The binder covers a largely helical surface of a DsrE-like protein from Zymobacter, where hydrophobic side chains lie among charged ones, and extends onto the neighboring loops. It is an antibody Fv, numbered sequentially along each chain. All structures and outcomes here are computed predictions of binding, not measurements.

Target: MAATSLLITLNHAPHGSAWAREGLEVALVAASLDQSVTLLLAGDGVFVALRGQEAGPLGQKGTLRMLEGLEMYDIGPIQVDKASLKARGLSSDHLIEGCVMCDARALLSRHANILVF

Starting design: VH: DVQLQESGPSLVKPSQTLSLTCSVTGDSITNKGNSWIRKFPGNRLEYMGYVNWQGRAYYNPSLKSRISITRDTSKNQYYLDLNSVTTEDTATYYCANRSGAYWGQGTLVTVSA VL: DIVLTQSPATLSVTPGNSVSLSCRASQSIELFLHWYQQKSHESPRLLIKAASILASGIPSRFSGSGSGTDFTLSINSVETEDFGMYFCQQLANRRSTFGGGTKLEIK

A model of the two together, with the target as the first chain:
Amino acid sequence: MAATSLLITLNHAPHGSAWAREGLEVALVAASLDQSVTLLLAGDGVFVALRGQEAGPLGQKGTLRMLEGLEMYDIGPIQVDKASLKARGLSSDHLIEGCVMCDARALLSRHANILVF
Amino acid sequence: DVQLQESGPSLVKPSQTLSLTCSVTGDSITNKGNSWIRKFPGNRLEYMGYVNWQGRAYYNPSLKSRISITRDTSKNQYYLDLNSVTTEDTATYYCANRSGAYWGQGTLVTVSA
Amino acid sequence: DIVLTQSPATLSVTPGNSVSLSCRASQSIELFLHWYQQKSHESPRLLIKAASILASGIPSRFSGSGSGTDFTLSINSVETEDFGMYFCQQLANRRSTFGGGTKLEIK
Repeated sequence: MAATSLLITLNHAPHGSAWAREGLEVALVAASLDQSVTLLLAGDGVFVALRGQEAGPLGQKGTLRMLEGLEMYDIGPIQVDKASLKARGLSSDHLIEGCVMCDARALLSRHANILVF
Repeated sequence: DVQLQESGPSLVKPSQTLSLTCSVTGDSITNKGNSWIRKFPGNRLEYMGYVNWQGRAYYNPSLKSRISITRDTSKNQYYLDLNSVTTEDTATYYCANRSGAYWGQGTLVTVSA
Repeated sequence: DIVLTQSPATLSVTPGNSVSLSCRASQSIELFLHWYQQKSHESPRLLIKAASILASGIPSRFSGSGSGTDFTLSINSVETEDFGMYFCQQLANRRSTFGGGTKLEIK
């Protein structure tokens, strides 16, 4: 039986395009409308959750800051595709707290409502 | 429907530990987080801290040495312990889900000799 | 920590008129701001999520706007049940904070 939550998939890195930020904003709006939201990072989207993306003396980069704010909306754990990490030479040790490794194909097959960014 | 209810003593003496329980009905807390908030006389709200879906707690820095927030998923309860209280800790204490959509009714705790 | 400054501290209004309440953040909190109403002897009631999204069951006379550091709660045609305290809360990080509140009272 397909999951009733909305699956939001980020496939793009936080730099070079606005796709990741747009996906995070949709996640915020959906959660604020009382939708159950699952966030999946796959492909280049795994870079959204890398440690050490913060810059500047006063704060965080936009997408990493948004991930921390979304935690306050009970969005979590962040699902990260294991195959996408491996293909990019990364492991869970490179990711911020609050991520779990998953099989993106299995997760996508269990959701009826999917948005891709 | 999800409901939250605070319970515990209404009077605590200075230097003692204030211990409160937040009981949750209508949903499991296993994959959920919860916050503790207090309202002082004079209508000031203070976010005390929260426990996340894994049971890891994060605290207001001003309280960090004195506060503990925990949970018991088998009892579907969250807990607040505030050590070494003074009269400045007199407040109405609330538990709430993290988005703020569900709040308990609040419990007034007076710290007085 | 992120400081939220609410103004004015007290706002007197005749029922039927419209008002706006201000909340300003010491640094950008993007859209991570909630608005609450709290009447005497009641728990806070969530009005607005994510700066502008009306919470379930809240009358449409309430609205929120803003992003970054400047946020506004607007009440069109204030009704007598609207008097009480109004608080903003930021949820941009794990160390959430509240504003000092605005008291809305009858003029």

At the start, the light chain lies over target Leu28, Met66 and Tyr73, the heavy chain reaches target Pro77 and Glu97, and both meet target Glu71 and Met72. Mutations are always in the binder, and other residues without a chain label belong to the target.

## Candidate 1

Light-chain Phe32Tyr/Arg94Pro alters a ring resting against target Leu28, Met66, Gly69, Leu70 and Tyr73, and an arginine salt-bridged to Glu71. It ranks far worse than the starting design. No reliable pose emerges, so contacts cannot explain the drop, and neither mutation can be blamed alone.

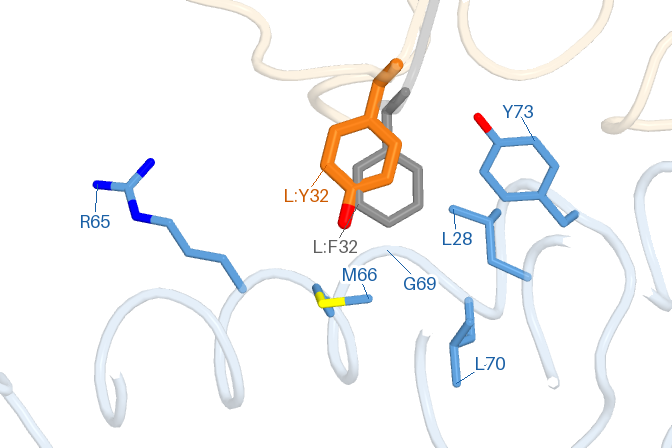
Light-chain Phe32Tyr, old side chain gray and new orange, with target Leu28, Met66 and Tyr73 in blue. Throughout, dashed lines are the polar contacts of just the one model drawn; the discussion ignores those that don't recur across predictions.

## Candidate 2

Heavy-chain Tyr50Lys and light-chain Leu91Ile replace residues lying against Met72. The predicted effect is negative. Both still touch Met72, while the lysine pairs with Glu71 and the isoleucine reaches Tyr73. These added contacts leave the decline unexplained.

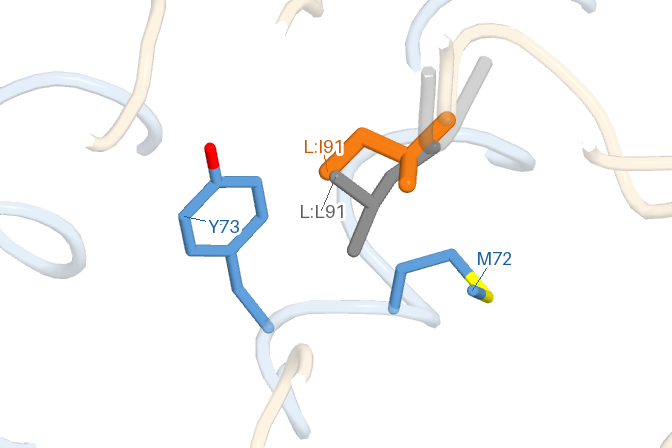
Light-chain Leu91Ile beside target Met72 and Tyr73.

## Candidate 3

Light-chain Phe32Val/Arg94His again changes the ring between Leu28 and Tyr73 and the partner of Glu71. The pair is expected to hurt. Valine only grazes the target and histidine holds no steady contact, so lost packing and the lost salt bridge may both contribute.

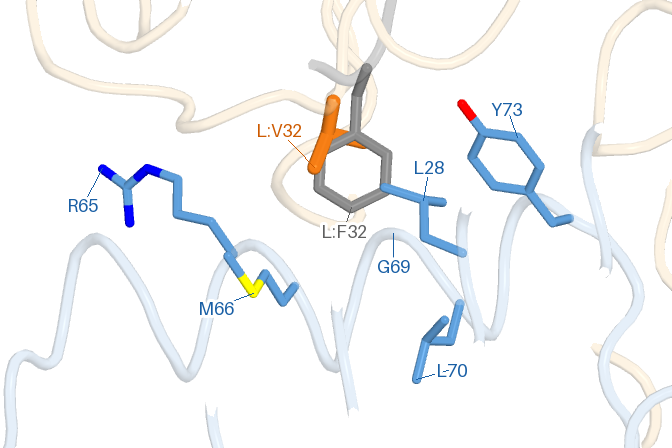
Light-chain Phe32Val with target Leu28, Gly69 and Tyr73.

## Candidate 4

Light-chain Phe32Ala alone trims that same ring to a methyl group. This is computed to be strongly unfavorable, and the binder can no longer be placed with confidence. The ring probably anchors it on the hydrophobic patch.

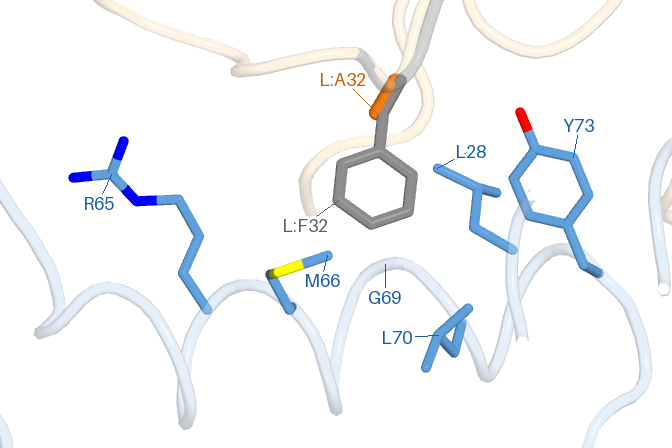
Light-chain Phe32Ala laid onto the earlier pose, near target Leu28, Met66 and Tyr73.

## Candidate 5

Light-chain Ser96Gly removes a side chain that brushes Met72. The ranking hardly moves, and the starting design remains the running best. Glycine makes no lasting contact, suggesting that the serine contributes little here.

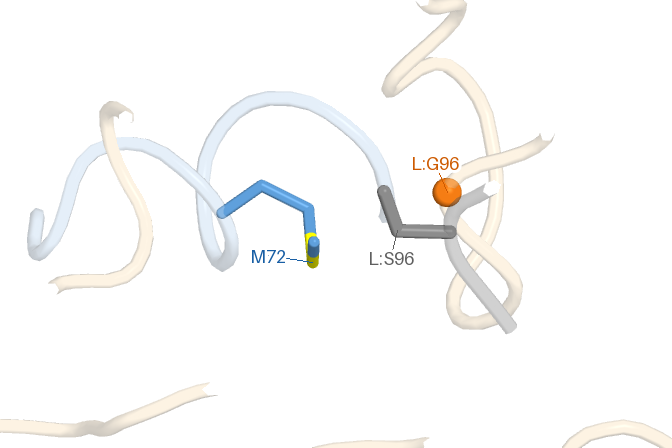
Light-chain Ser96Gly next to target Met72.

## Candidate 6

Heavy-chain Gly33Leu/Gln54Tyr/Arg98Gly replaces a glycine skimming Asp74, a glutamine without a steady partner, and an arginine that touches Glu71 and Met72 and hydrogen-bonds to the Glu71 backbone. The combination ranks better and becomes the running best.

The leucine covers Glu71 and Met72, its backbone bonding to Asp74, while the tyrosine rests on Pro77 and the new glycine scarcely reaches Met72. Added nonpolar packing plausibly outweighs the lost arginine contacts, though the credit cannot be divided.

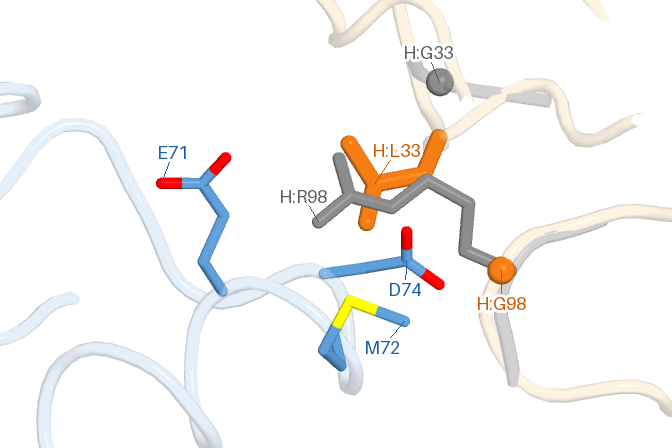
Heavy-chain Gly33Leu/Arg98Gly with target Glu71, Met72 and Asp74.

## Candidate 7

Heavy-chain Leu33Val shortens the leucine contacting Glu71, Met72 and Asp74. The predicted effect is neutral, so leucine stays. Valine keeps the packing without the backbone bond to Asp74, which therefore seems dispensable.

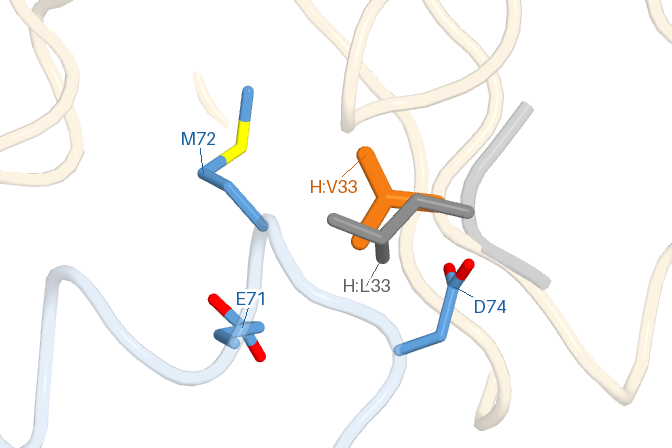
Heavy-chain Leu33Val near target Glu71, Met72 and Asp74.

## Candidate 8

Light-chain Phe32Tyr/Leu91Gly/Ala92Tyr changes the ring on the hydrophobic patch, a leucine against Met72 and Tyr73, and an alanine grazing Arg65, Glu68 and Gly69. It ranks about level and is not kept.

Light-chain Tyr32 preserves the ring's contacts and hydrogen-bonds to the Met66 backbone. The glycine gives up packing, while light-chain Tyr92 gains some on Arg65 and Met66, so the effects may cancel. Tolerance of light-chain Tyr32 here casts suspicion on the proline in candidate 1.

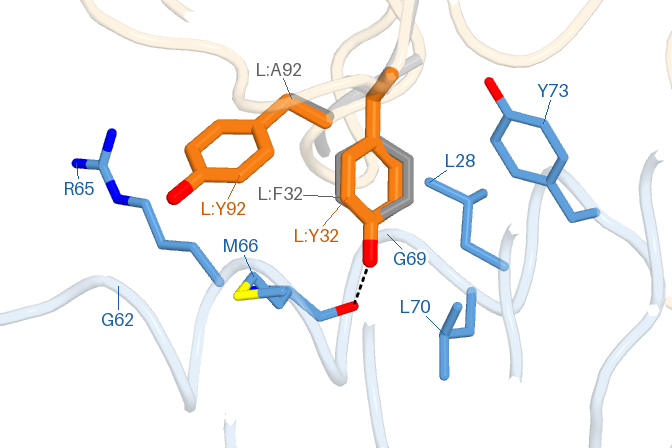
Light-chain Phe32Tyr/Ala92Tyr among target Leu28, Arg65, Met66 and Tyr73.

## Candidate 9

Light-chain Ile29Phe enlarges a residue with no stable target contact. The result is inferior by the score. Phenylalanine finds no partner either, and the backbone of light-chain Ala50 loses its hydrogen bond to Tyr73. The extra bulk may disturb the binder's own loop packing.

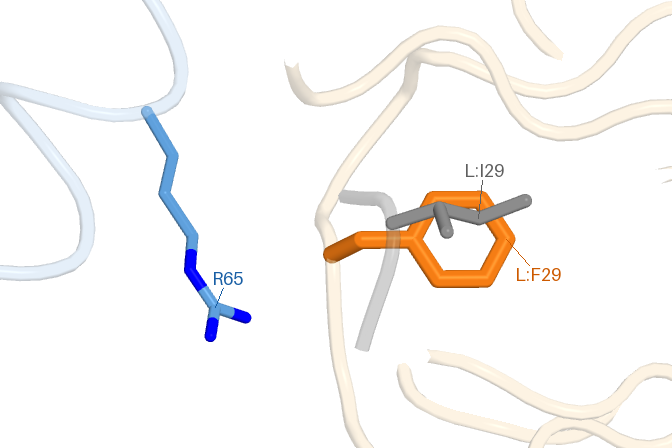
Light-chain Ile29Phe shown with target Arg65.

## Candidate 10

Heavy-chain Ser99Tyr replaces a serine lightly touching Met72 and Asp74, and light-chain Ile53Leu reshapes a side chain seated on Val29, Ser32 and Leu33. Together they are computed to be unfavorable. The tyrosine hydrogen-bonds to Asp34 and meets Tyr73, but the leucine only skims its helix, a loss that may outweigh those gains.

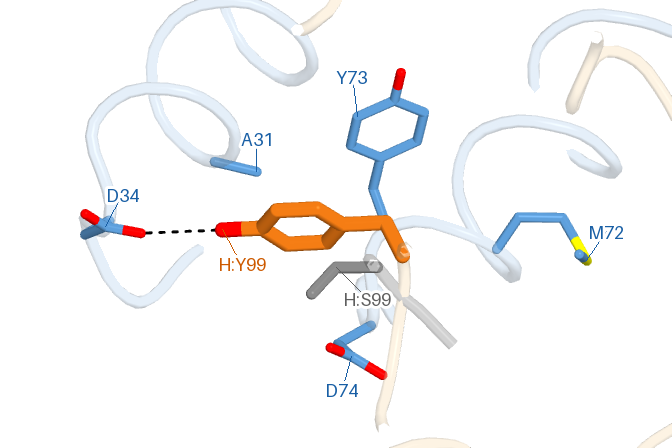
Heavy-chain Ser99Tyr with target Asp34, Met72, Tyr73 and Asp74.

## Candidate 11

Light-chain Ala92Leu extends the alanine that grazes Arg65, Glu68 and Gly69. This mutation is expected to help and is carried forward. Leucine lies against Arg65 and Met66, and its backbone hydrogen-bonds to that of Gly69. A larger nonpolar group likely suits the methionine and the hydrocarbon stem of the arginine.

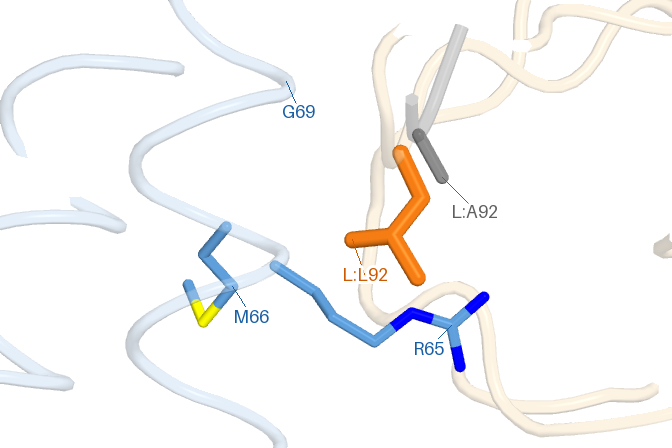
Light-chain Ala92Leu beside target Arg65, Met66 and Gly69.

## Candidate 12

Heavy-chain Leu33Glu and light-chain Leu92Ile replace the leucine on Glu71 and Met72 and the one on Arg65 and Met66. Little change is predicted, and both leucines stay. Isoleucine reproduces the old contacts. Glutamate retains Met72 packing and the backbone bond to Asp74, apparently tolerating the nearby like charge.

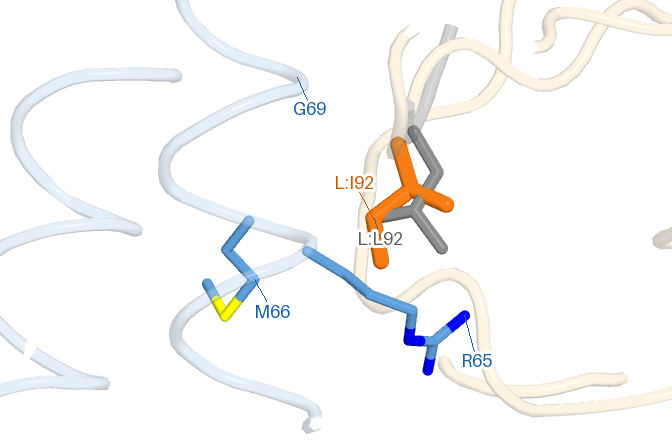
Light-chain Leu92Ile with target Arg65, Met66 and Gly69.

## Candidate 13

Heavy-chain Leu33Lys, again with light-chain Leu92Ile, puts a positive charge where leucine meets Glu71 and Met72. It ranks about the same, leaving the running best unchanged. Lysine keeps the Met72 and Asp74 contacts, and isoleucine holds Arg65 and Gly69. Since either charge is tolerated, reaching Met72 may matter more than the side chain's tip.

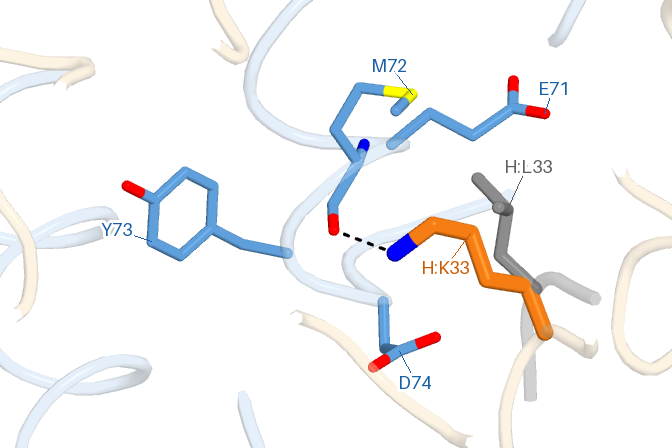
Heavy-chain Leu33Lys near target Glu71, Met72 and Asp74.

## Candidate 14

Heavy-chain Tyr58Gln replaces a hydrogen-bond partner of Glu97, and light-chain Ser96Tyr enlarges the serine brushing Met72. The candidate ranks worse. The new tyrosine packs against Met72, but the glutamine lacks a steady contact, and light-chain Arg94 loses its links to Glu68, Glu71 and Glu97. Disruption of this polar network is a plausible cause.

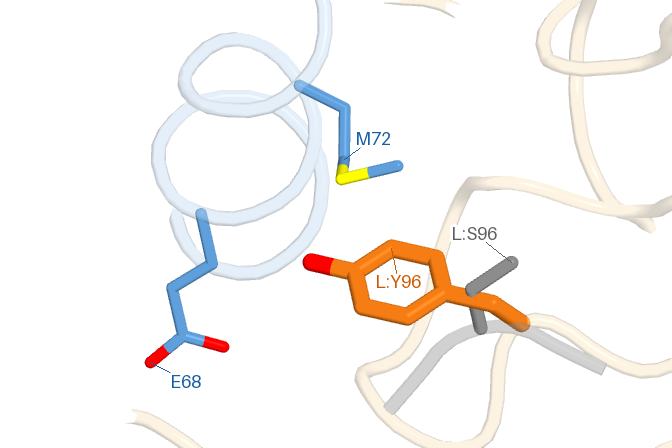
Light-chain Ser96Tyr with target Glu68 and Met72.

## Candidate 15

Light-chain Leu31Ile/Phe32His/Leu33Asn changes the ring on the hydrophobic patch and its neighbors, which lightly touch Leu28 and Tyr73 respectively. The predicted effect is strongly negative. Histidine contacts only Tyr73, adding a hydrogen bond there, while the neighbors offer little. Uncovering the patch probably hurts, though the flanking mutations may also distort the loop.

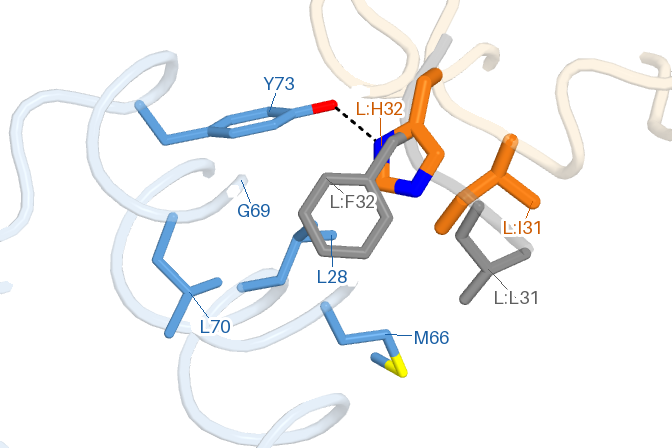
Light-chain Leu31Ile/Phe32His with target Leu28, Met66 and Tyr73.

## Candidate 16

Heavy-chain Asn52Thr/Trp53Ser replaces an asparagine hydrogen-bonded to Glu71 and a tryptophan spread over Glu71 and Asp74 through Pro77. The pair is superior by the score and is kept. Threonine packs against Glu71, serine just reaches Asp74, and heavy-chain Tyr54 settles on Gly76 and Pro77. Removing the bulky indole may let its neighbors fit better, although neither mutation is tested alone.

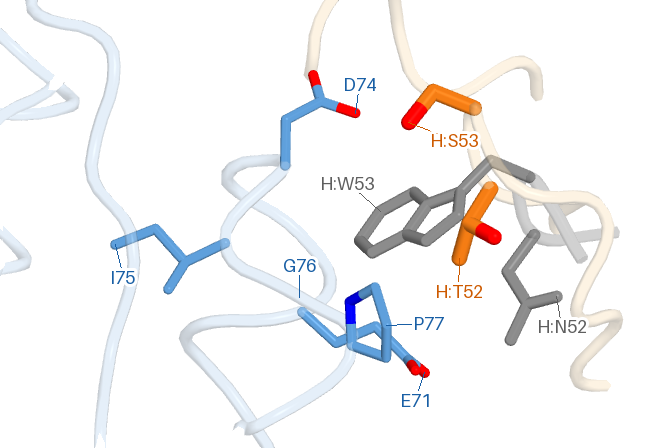
Heavy-chain Asn52Thr/Trp53Ser with target Glu71, Asp74, Gly76 and Pro77.

## What the target favors

Candidate 16 is the overall best and ranks far better than the start. It carries heavy-chain Gly33Leu/Asn52Thr/Trp53Ser/Gln54Tyr/Arg98Gly and light-chain Ala92Leu.

Final design: VH: DVQLQESGPSLVKPSQTLSLTCSVTGDSITNKLNSWIRKFPGNRLEYMGYVTSYGRAYYNPSLKSRISITRDTSKNQYYLDLNSVTTEDTATYYCANGSGAYWGQGTLVTVSA VL: DIVLTQSPATLSVTPGNSVSLSCRASQSIELFLHWYQQKSHESPRLLIKAASILASGIPSRFSGSGSGTDFTLSINSVETEDFGMYFCQQLLNRRSTFGGGTKLEIK

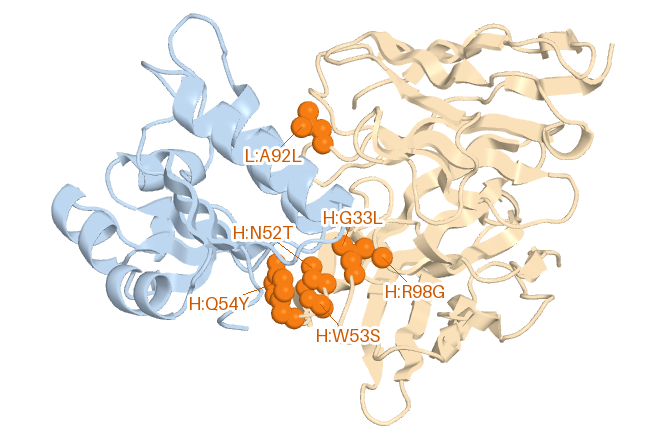
The final complex, with the target pale blue, the binder pale orange and side chains that differ from the start as orange spheres.

In the light chain, the predictions favor a large aromatic ring at position 32, covering the patch around Leu28, Met66 and Tyr73. They also favor a bulky nonpolar residue at 92 against Arg65 and Met66, and support keeping isoleucine at 53 and arginine at 94, the latter facing the target's acidic side chains.

In the heavy chain, the preferred arrangement has a side chain at 33 that reaches Met72, with latitude in its chemistry. Tyrosine at 50 lies on Glu71 and Met72, tyrosine at 54 covers Pro77 beside small residues at 52 and 53, and arginine at 56 pairs with Glu71 and Glu97.

The predictions argue against shrinking light-chain Phe32, adding bulk at light-chain position 29, or trading the polar network around Glu71 and Glu97 for extra packing. A new contact is expected to be worthwhile only if it costs little in the existing fit.